# Mutating a minibinder against a DUF1874 protein

The target is a DUF1874 domain-containing protein from Katanobacteria.

Target sequence: MEDKMATTFVGLALADGMFSETATATRRPLTVEEAKNLVEGGVESCCNPSHRTTLDALQQKFGIVVPIPEKAPFVKLTSGDCLIVLSARFPRRLNEGETWNADDVAKAEFKFGLWEIN

Starting binder: MTRKELKQAIIDLIDEFMQEDEIIKIKLGKDKYGRFIRVTISVKTKNLELEMEEDLYLDPEKADEILQDFEAFLDEAEQEIKQLEKEEAAAQ

This is the structural model for those sequences.
């Protein structure tokens, strides 16, 4: 299929709806530098407003900037697409309206990966 | 839980598993026994290589059992990777 353009998406997690029922996907880890370069190289964001505080933490700690698109994303990954997953696990939950403080960000576990759809 | 929820839970575990050097492959499919997800974890070093694979049939009625077995598989994979790293260091 020669005319399809591969798309690189970025998000904070995988969702079951992103994969077809017969998909094959391969994940490799990304360093912080690799993830930043890939995001800066052009991506379509899967993120929504509820992700704002985590995206702010990624920018604060790593300089990685991920936009929130105006329209709710509906993403189905097809052959050739890639998905950057910028996983973050924080030591506590936020109350409504609260944001991560510097100590929360310092204690968070960040794991970055690249999924390639075959 | 539903099949979609079970699939998502498996995906969440894979995402949490990440080790520094491993490659993780998933294959989703369907055969006469049902829908499945096949998870392959591989690590290849200069001197050694490891490949582990698990087939998970997405049966919502057995979801707890499936997730528990998959967690055990991931724990075993983690231990095998640590052993590989130990052997690679000793071969220096």
């Amino acid at each position: 299929m020669e005319d399809k353009m591969a798309t690189t998406f970025v998000g904070l997690a995988l969702a079951d709806g992103m994969f077809s029922e017969t998909a094959t996907a391969t994940r490799r880890p990304l360093t912080v530098e690799e993830a930043k370069n890939l995001v800066e190289g052009g991506v379509e964001s899967c993120c929504n407003p509820s992700h704002r505080t985590t995206l702010d933490a990624l920018q604060q700690k790593f300089g990685i900037v991920v936009p929130i698109p105006e329209k709710a994303p509906f993403v189905k990954l097809t052959s050739g697409d890639c998905l950057i997953v910028l996983s973050a696990r924080f030591p506590r939950r936020l109350n409504e309206g609260e944001t991560w403080n510097a100590d929360d960000v310092a204690k968070a576990e960040f794991k970055f990966g690249l999924w390639e759809i075959n | 839980m539903t099949r979609k929820e079970l699939k998502q839970a498996i995906i969440d575990l894979i995402d949490e598993f990440m080790q520094e050097d491993e490659i993780i492959k998933i294959k989703l499919g369907k055969d006469k026994y049902g829908r499945f997800i096949r998870v392959t974890i591989s690590v290849k070093t200069k001197n050694l290589e490891l490949e582990m694979e698990e087939d998970l049939y997405l049966d919502p009625e057995k979801a707890d059992e499936i997730l528990q077995d998959f967690e055990a598989f991931l724990d075993e994979a983690e231990q095998e990777i640590k052993q590989l790293e130990k052997e690679e260091a000793a071969a220096q």

All structures and binding effects described here come from computation rather than experiment.

## Lys27Thr

Lys27Thr, in the binder's first strand, is predicted to be neutral, so the starting design remains the current lead. Either side chain only grazes target Ala23 and Thr24. Binder Asp15 loses its salt bridge to target Arg27 at no apparent cost.

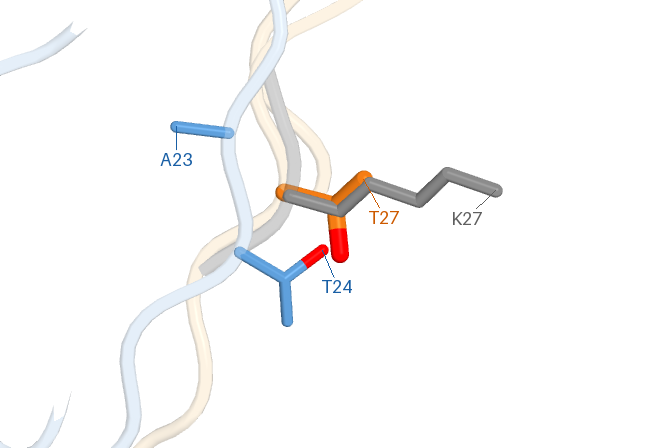
Lys27Thr beside target Ala23 and Thr24, with the old side chain gray, the new one orange and target residues blue. Throughout, dashed lines are the polar contacts of just the one model drawn; the text follows the consensus of the predictions, so the two can differ.

## Glu22Arg and Leu28Phe

Pairing Glu22Arg in a loop with Leu28Phe in the first strand brings no predicted change, and neither is kept. Binder Arg22 gains a backbone hydrogen bond to target Arg27. The phenylalanine retains leucine's packing against target Phe19 and Thr22 and extends it to Glu21 and Ala23, suggesting room for a larger hydrophobic group.

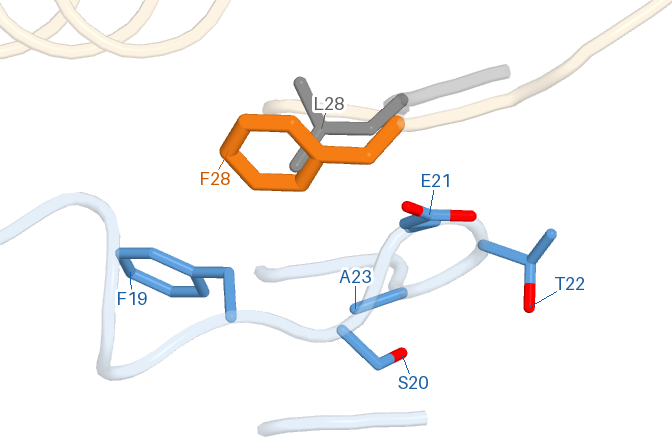
Leu28Phe with target Phe19 through Ala23.

## Ile14Phe and Ile23Glu

The mutant carrying Ile14Phe and Ile23Glu scores below the current lead. In the first helix, the phenylalanine adds target Leu14 to an existing contact with Trp115, while binder Ile11 loses target Phe19. In the first strand, the glutamate gives up isoleucine's packing against target Arg28. Either mutation could be responsible.

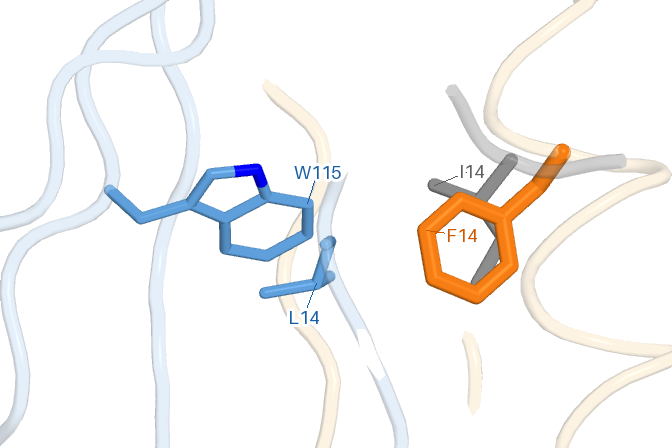
Ile14Phe beside target Leu14 and Trp115.

## Arg35Trp and Lys46Pro

Together, Arg35Trp and Lys46Pro are predicted to be beneficial, and this mutant becomes the current lead. In the second strand, tryptophan still rests against target Glu21 but cannot form arginine's salt bridge; binder Arg3 now supplies one. Loop position 46 has no lasting target contact before or after, though proline may stiffen the loop. Elsewhere, binder Met18 gains target Trp115 while several helix contacts lapse. Neither mutation can be credited alone.

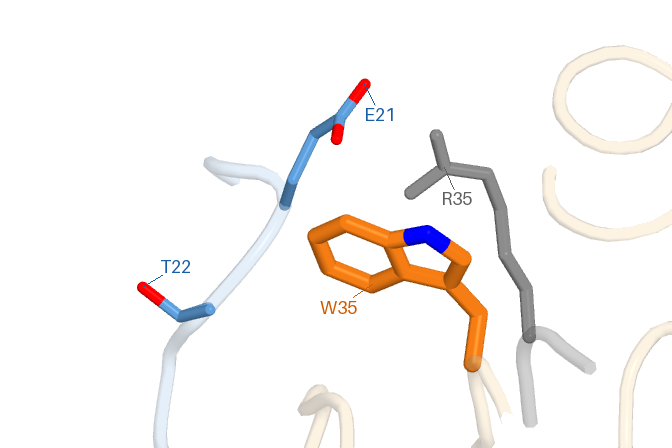
Arg35Trp near target Glu21 and Thr22.

## Asp15Trp

Asp15Trp, in the first helix, is expected to hurt. The aspartate lies against target Leu14 and hydrogen-bonds to its backbone, whereas tryptophan contacts target Ala13, Val85 and Ser87. Binder Ile14 and Met18 both lose target Trp115, so the bulky ring may cost neighboring packing as well as a hydrogen bond.

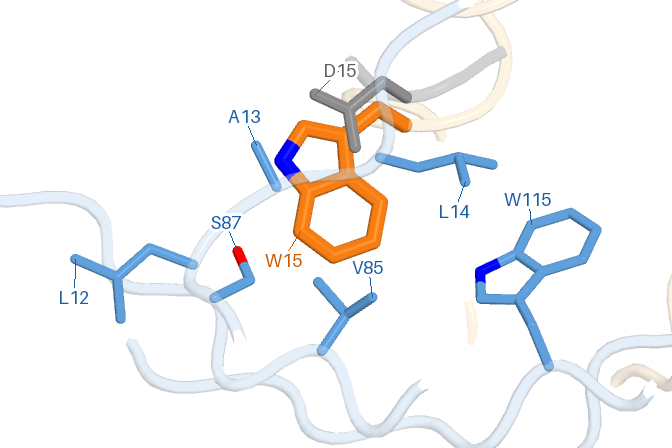
Asp15Trp among target Ala13, Leu14, Val85, Ser87 and Trp115.

## Gln19Ser and Leu28His

A large predicted loss follows from Gln19Ser with Leu28His. The shorter loop residue no longer reaches target Arg89. Histidine keeps leucine's contact with target Phe19 and adds a hydrogen bond to the backbone of target Glu21, but binder Ile14 and Met18 again part from target Trp115. A polar ring may suit the leucine's site poorly, although the serine could share the blame.

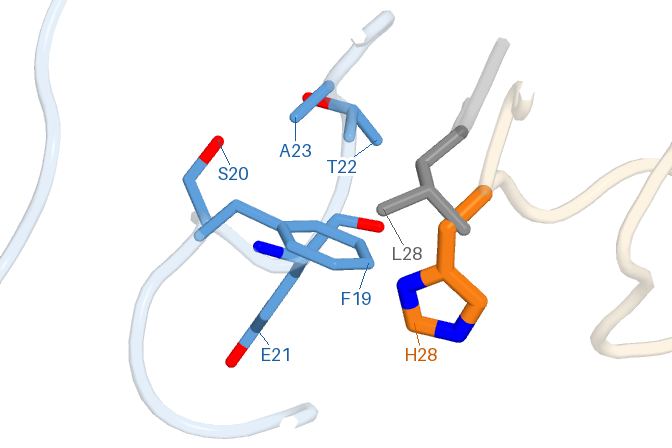
Leu28His with target Phe19 through Ala23.

## Gln8Leu and Met18Ile

Gln8Leu and Met18Ile are predicted to be tolerated together, without displacing the current lead. Helix position 8 touches target Asp16 either way. In the loop, methionine reaches target Leu14, Arg27, Val85 and Trp115, while isoleucine keeps only Arg27. The contacts do not explain why this costs so little.

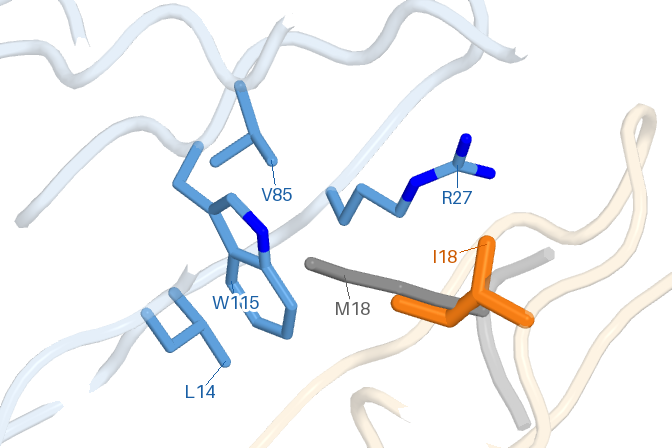
Met18Ile among target Leu14, Arg27, Val85 and Trp115.

## Ile26Val

Ile26Val scores about level with the current lead and is not adopted. Valine preserves both the first strand's backbone pairing with target Ala25 and the packing against target Trp115, so isoleucine's extra carbon appears dispensable.

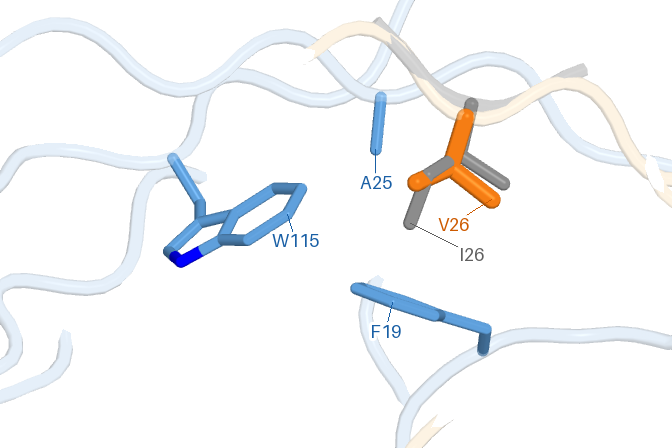
Ile26Val beside target Phe19, Ala25 and Trp115.

## Leu28Glu

Leu28Glu is predicted to be severely damaging. Leucine lies against target Phe19 while its backbone pairs with target Ala23; the mutant cannot be placed reliably on the target. A likely cause is the negative charge, introduced beside an aromatic ring and near the target's acidic Glu21.

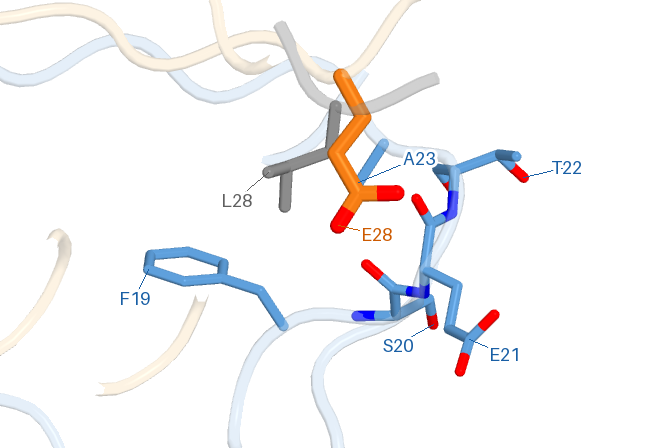
Leu28Glu superimposed on the current lead's pose, with target Phe19 through Ala23.

## Ile11Gln

Ile11Gln, in the first helix, scores far below the current lead. Isoleucine nestles against target Leu14 and Phe19, and with glutamine the binding geometry becomes uncertain. These nonpolar side chains presumably offer an amide nothing to replace its hydrogen bonds with water.

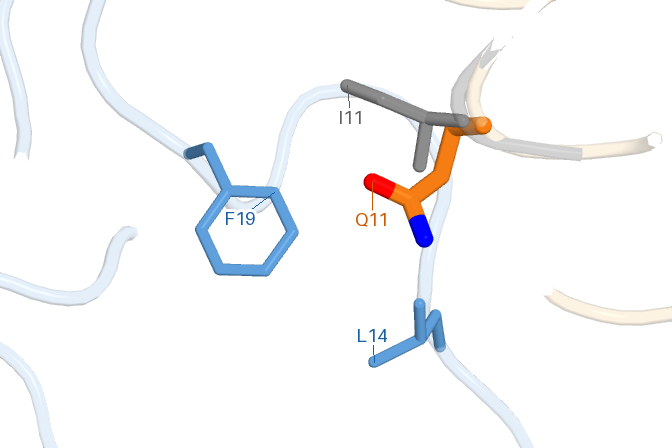
Ile11Gln overlaid on the current lead's pose, beside target Leu14 and Phe19.

## Glu20Asp and Lys27Arg

The combination of Glu20Asp and Lys27Arg is predicted to be neutral and is set aside. Loop position 20 exchanges a backbone hydrogen bond to target Arg27 for glancing contact with target Pro29, Phe110 and Lys111, while binder position 27 stays peripheral. New hydrogen bonds from binder Lys7 and Glu16, to target Phe19 and Arg89 respectively, may compensate.

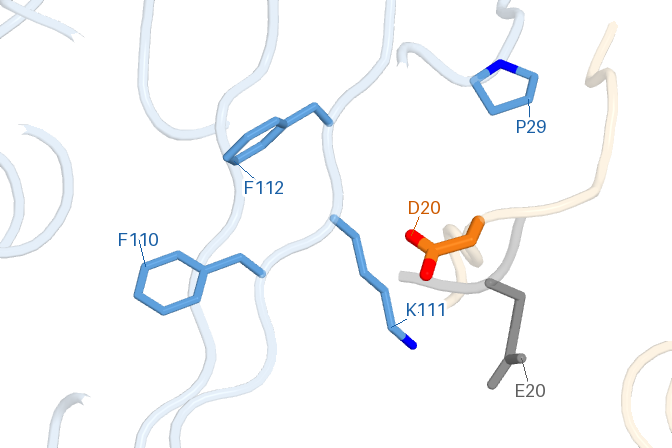
Glu20Asp near target Pro29, Phe110 and Lys111, with the earlier binder overlaid on the mutant's pose.

## Glu20Phe and Ile26Tyr

Glu20Phe with Ile26Tyr is expected to hurt badly. The original residues provide a backbone hydrogen bond to target Arg27 and packing against target Trp115, respectively, but the mutant yields no dependable complex for comparison. Tyrosine may overfill a space that accepts isoleucine or valine, though its effect cannot be separated from the loop mutation.

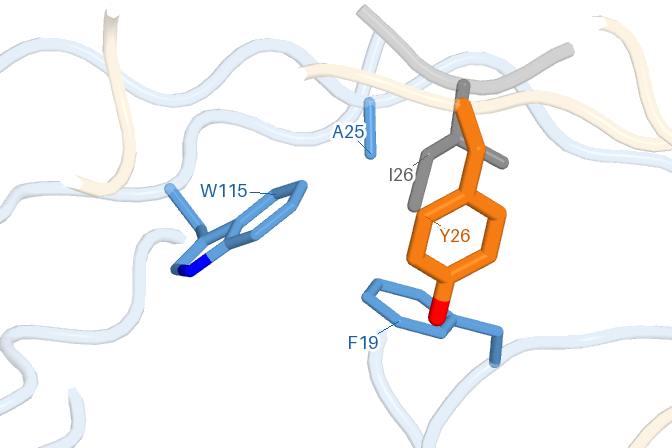
Ile26Tyr placed on the current lead's pose, with target Phe19, Ala25 and Trp115.

## Asp15Met and Leu28Glu

Combined, Asp15Met and Leu28Glu are predicted to be deleterious. Methionine contacts target Ala13, Leu14 and Trp115 but forfeits aspartate's hydrogen bond. Glutamate loses leucine's contact with target Phe19 and sits near target Asp16 and Glu21, consistent with charge repulsion. The predicted loss is milder than with Leu28Glu alone, perhaps because methionine's packing partly offsets it.

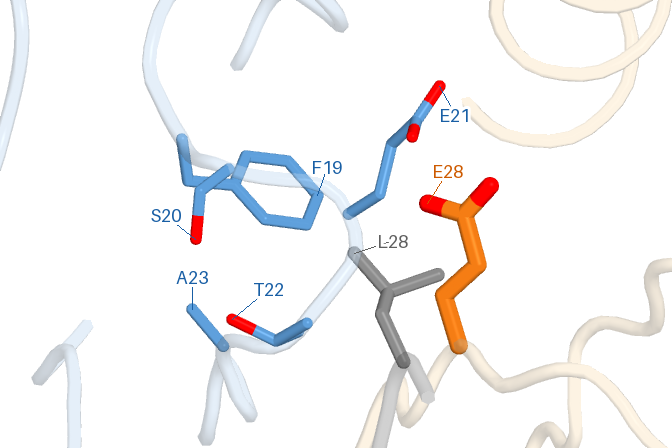
Leu28Glu alongside target Phe19 through Ala23.

## Arg3His and Glu16Asp

Arg3His and Glu16Asp, both in the first helix, give neither a predicted gain nor a loss, and the current lead stands. Histidine drops the salt bridge to target Glu21, while binder position 16 gains a backbone hydrogen bond to target Arg89. These effects may cancel, or both may be small.

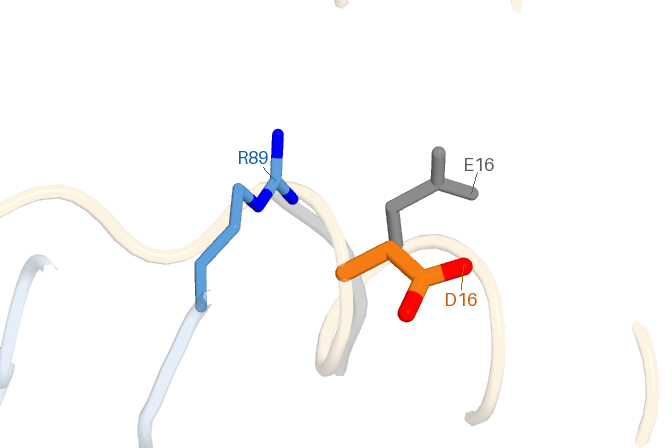
Binder mutation Glu16Asp beside target Arg89.

## Ile24Leu and Lys27Gln

The first-strand pair Ile24Leu and Lys27Gln is predicted to be tolerated but is not carried forward. Like isoleucine, leucine pairs its backbone with target Arg27 and lies against target Arg27 and Trp115. Binder position 27 once more only skims target Ala23 and Thr24.

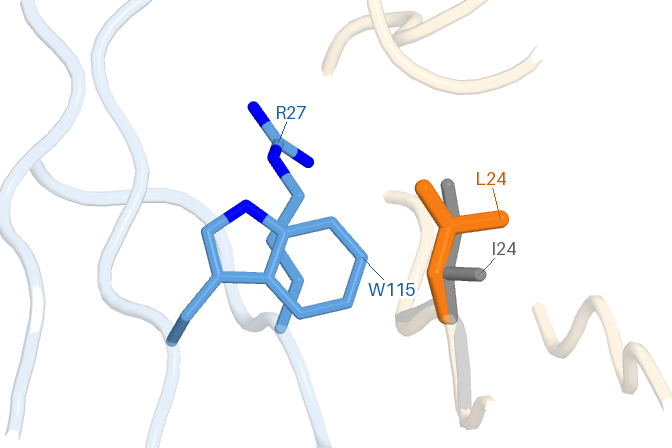
Ile24Leu with target Arg27 and Trp115.

## Lys7Arg

Lys7Arg, in the first helix, is predicted to be advantageous and joins the current lead. Lysine merely brushes target Phe19, Ser20 and Glu21. Arginine hydrogen-bonds to their backbones and to that of target Asp16, with which it also forms a salt bridge. Since the charge is unchanged, the benefit probably comes from the flat guanidinium group, which can donate hydrogen bonds in several directions at once.

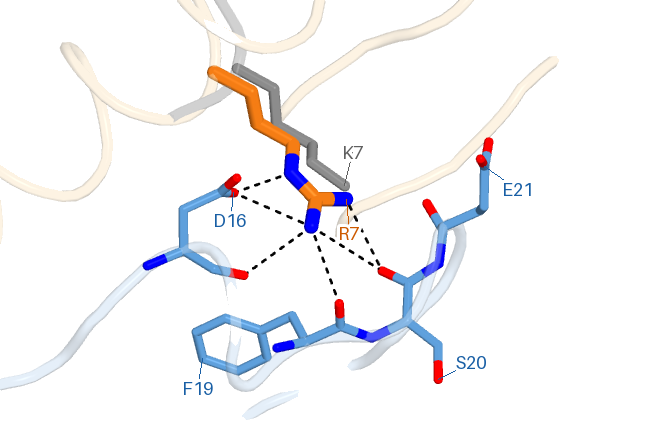
Lys7Arg among target Asp16, Phe19, Ser20 and Glu21.

## Ile11Leu and Glu22Pro

The mutant with Ile11Leu and Glu22Pro scores above the current lead and replaces it. Helix position 11 keeps target Leu14 and Asp16 and trades Ala15 for Phe19. Nearby, binder Lys4 gains a salt bridge to target Asp16, and binder Gln8 a hydrogen bond to the backbone of target Leu14, although binder Met18 leaves target Arg27 and Trp115. Proline preserves the loop's backbone hydrogen bond to target Arg27. Better hydrophobic fit, a stiffer loop or both could explain the result.

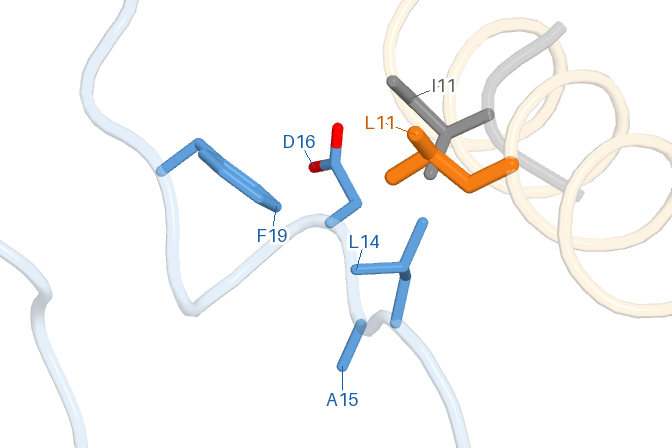
Ile11Leu among target Leu14, Ala15, Asp16 and Phe19.

## The final design

The best design carries Lys7Arg, Ile11Leu, Glu22Pro, Arg35Trp and Lys46Pro. It scores far above the starting binder, and its interface is predicted with confidence.

Final sequence: MTRKELRQAILDLIDEFMQEDPIIKIKLGKDKYGWFIRVTISVKTPNLELEMEEDLYLDPEKADEILQDFEAFLDEAEQEIKQLEKEEAAAQ

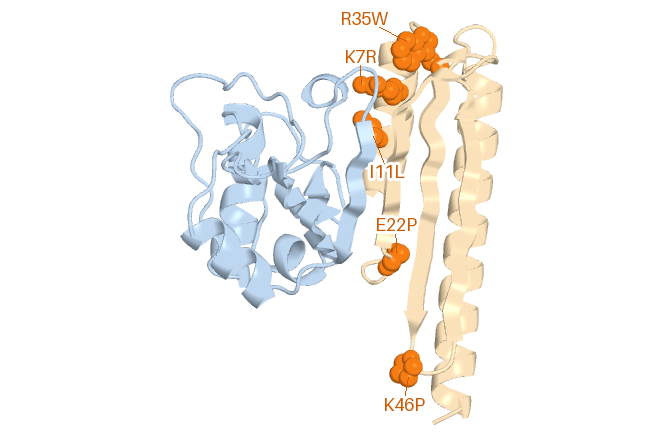
The final complex, with the target pale blue, the binder pale orange and the mutated side chains as orange spheres.

## What this target wants from a binder

The predictions favor a binder that combines strand pairing with a closely fitted helix. Binder positions 24, 26 and 28 pair through their backbones with target Arg27, Ala25 and Ala23, while their hydrophobic side chains cover target Trp115 and Phe19. Isoleucine or leucine suits position 24, isoleucine or valine position 26, and leucine or phenylalanine position 28. Position 27 accepts varied polar residues.

On the helix, the models prefer arginine at 7 to engage the target's Asp16 and the loop beyond it, an aliphatic residue at 11 against target Leu14 and Phe19, and aspartate over tryptophan at 15. Binder Leu11 with Pro22, and Trp35 with Pro46, are supported only as pairs.

The clearest predicted liabilities are a polar side chain at binder position 11 and a negative charge at 28. Phenylalanine at 14, tyrosine at 26 and histidine at 28 are also suspect, although each appears only alongside another mutation. Added contacts alone do not ensure a predicted gain: the favored designs keep the target's hydrophobic patch covered and place hydrogen bonds around its rim.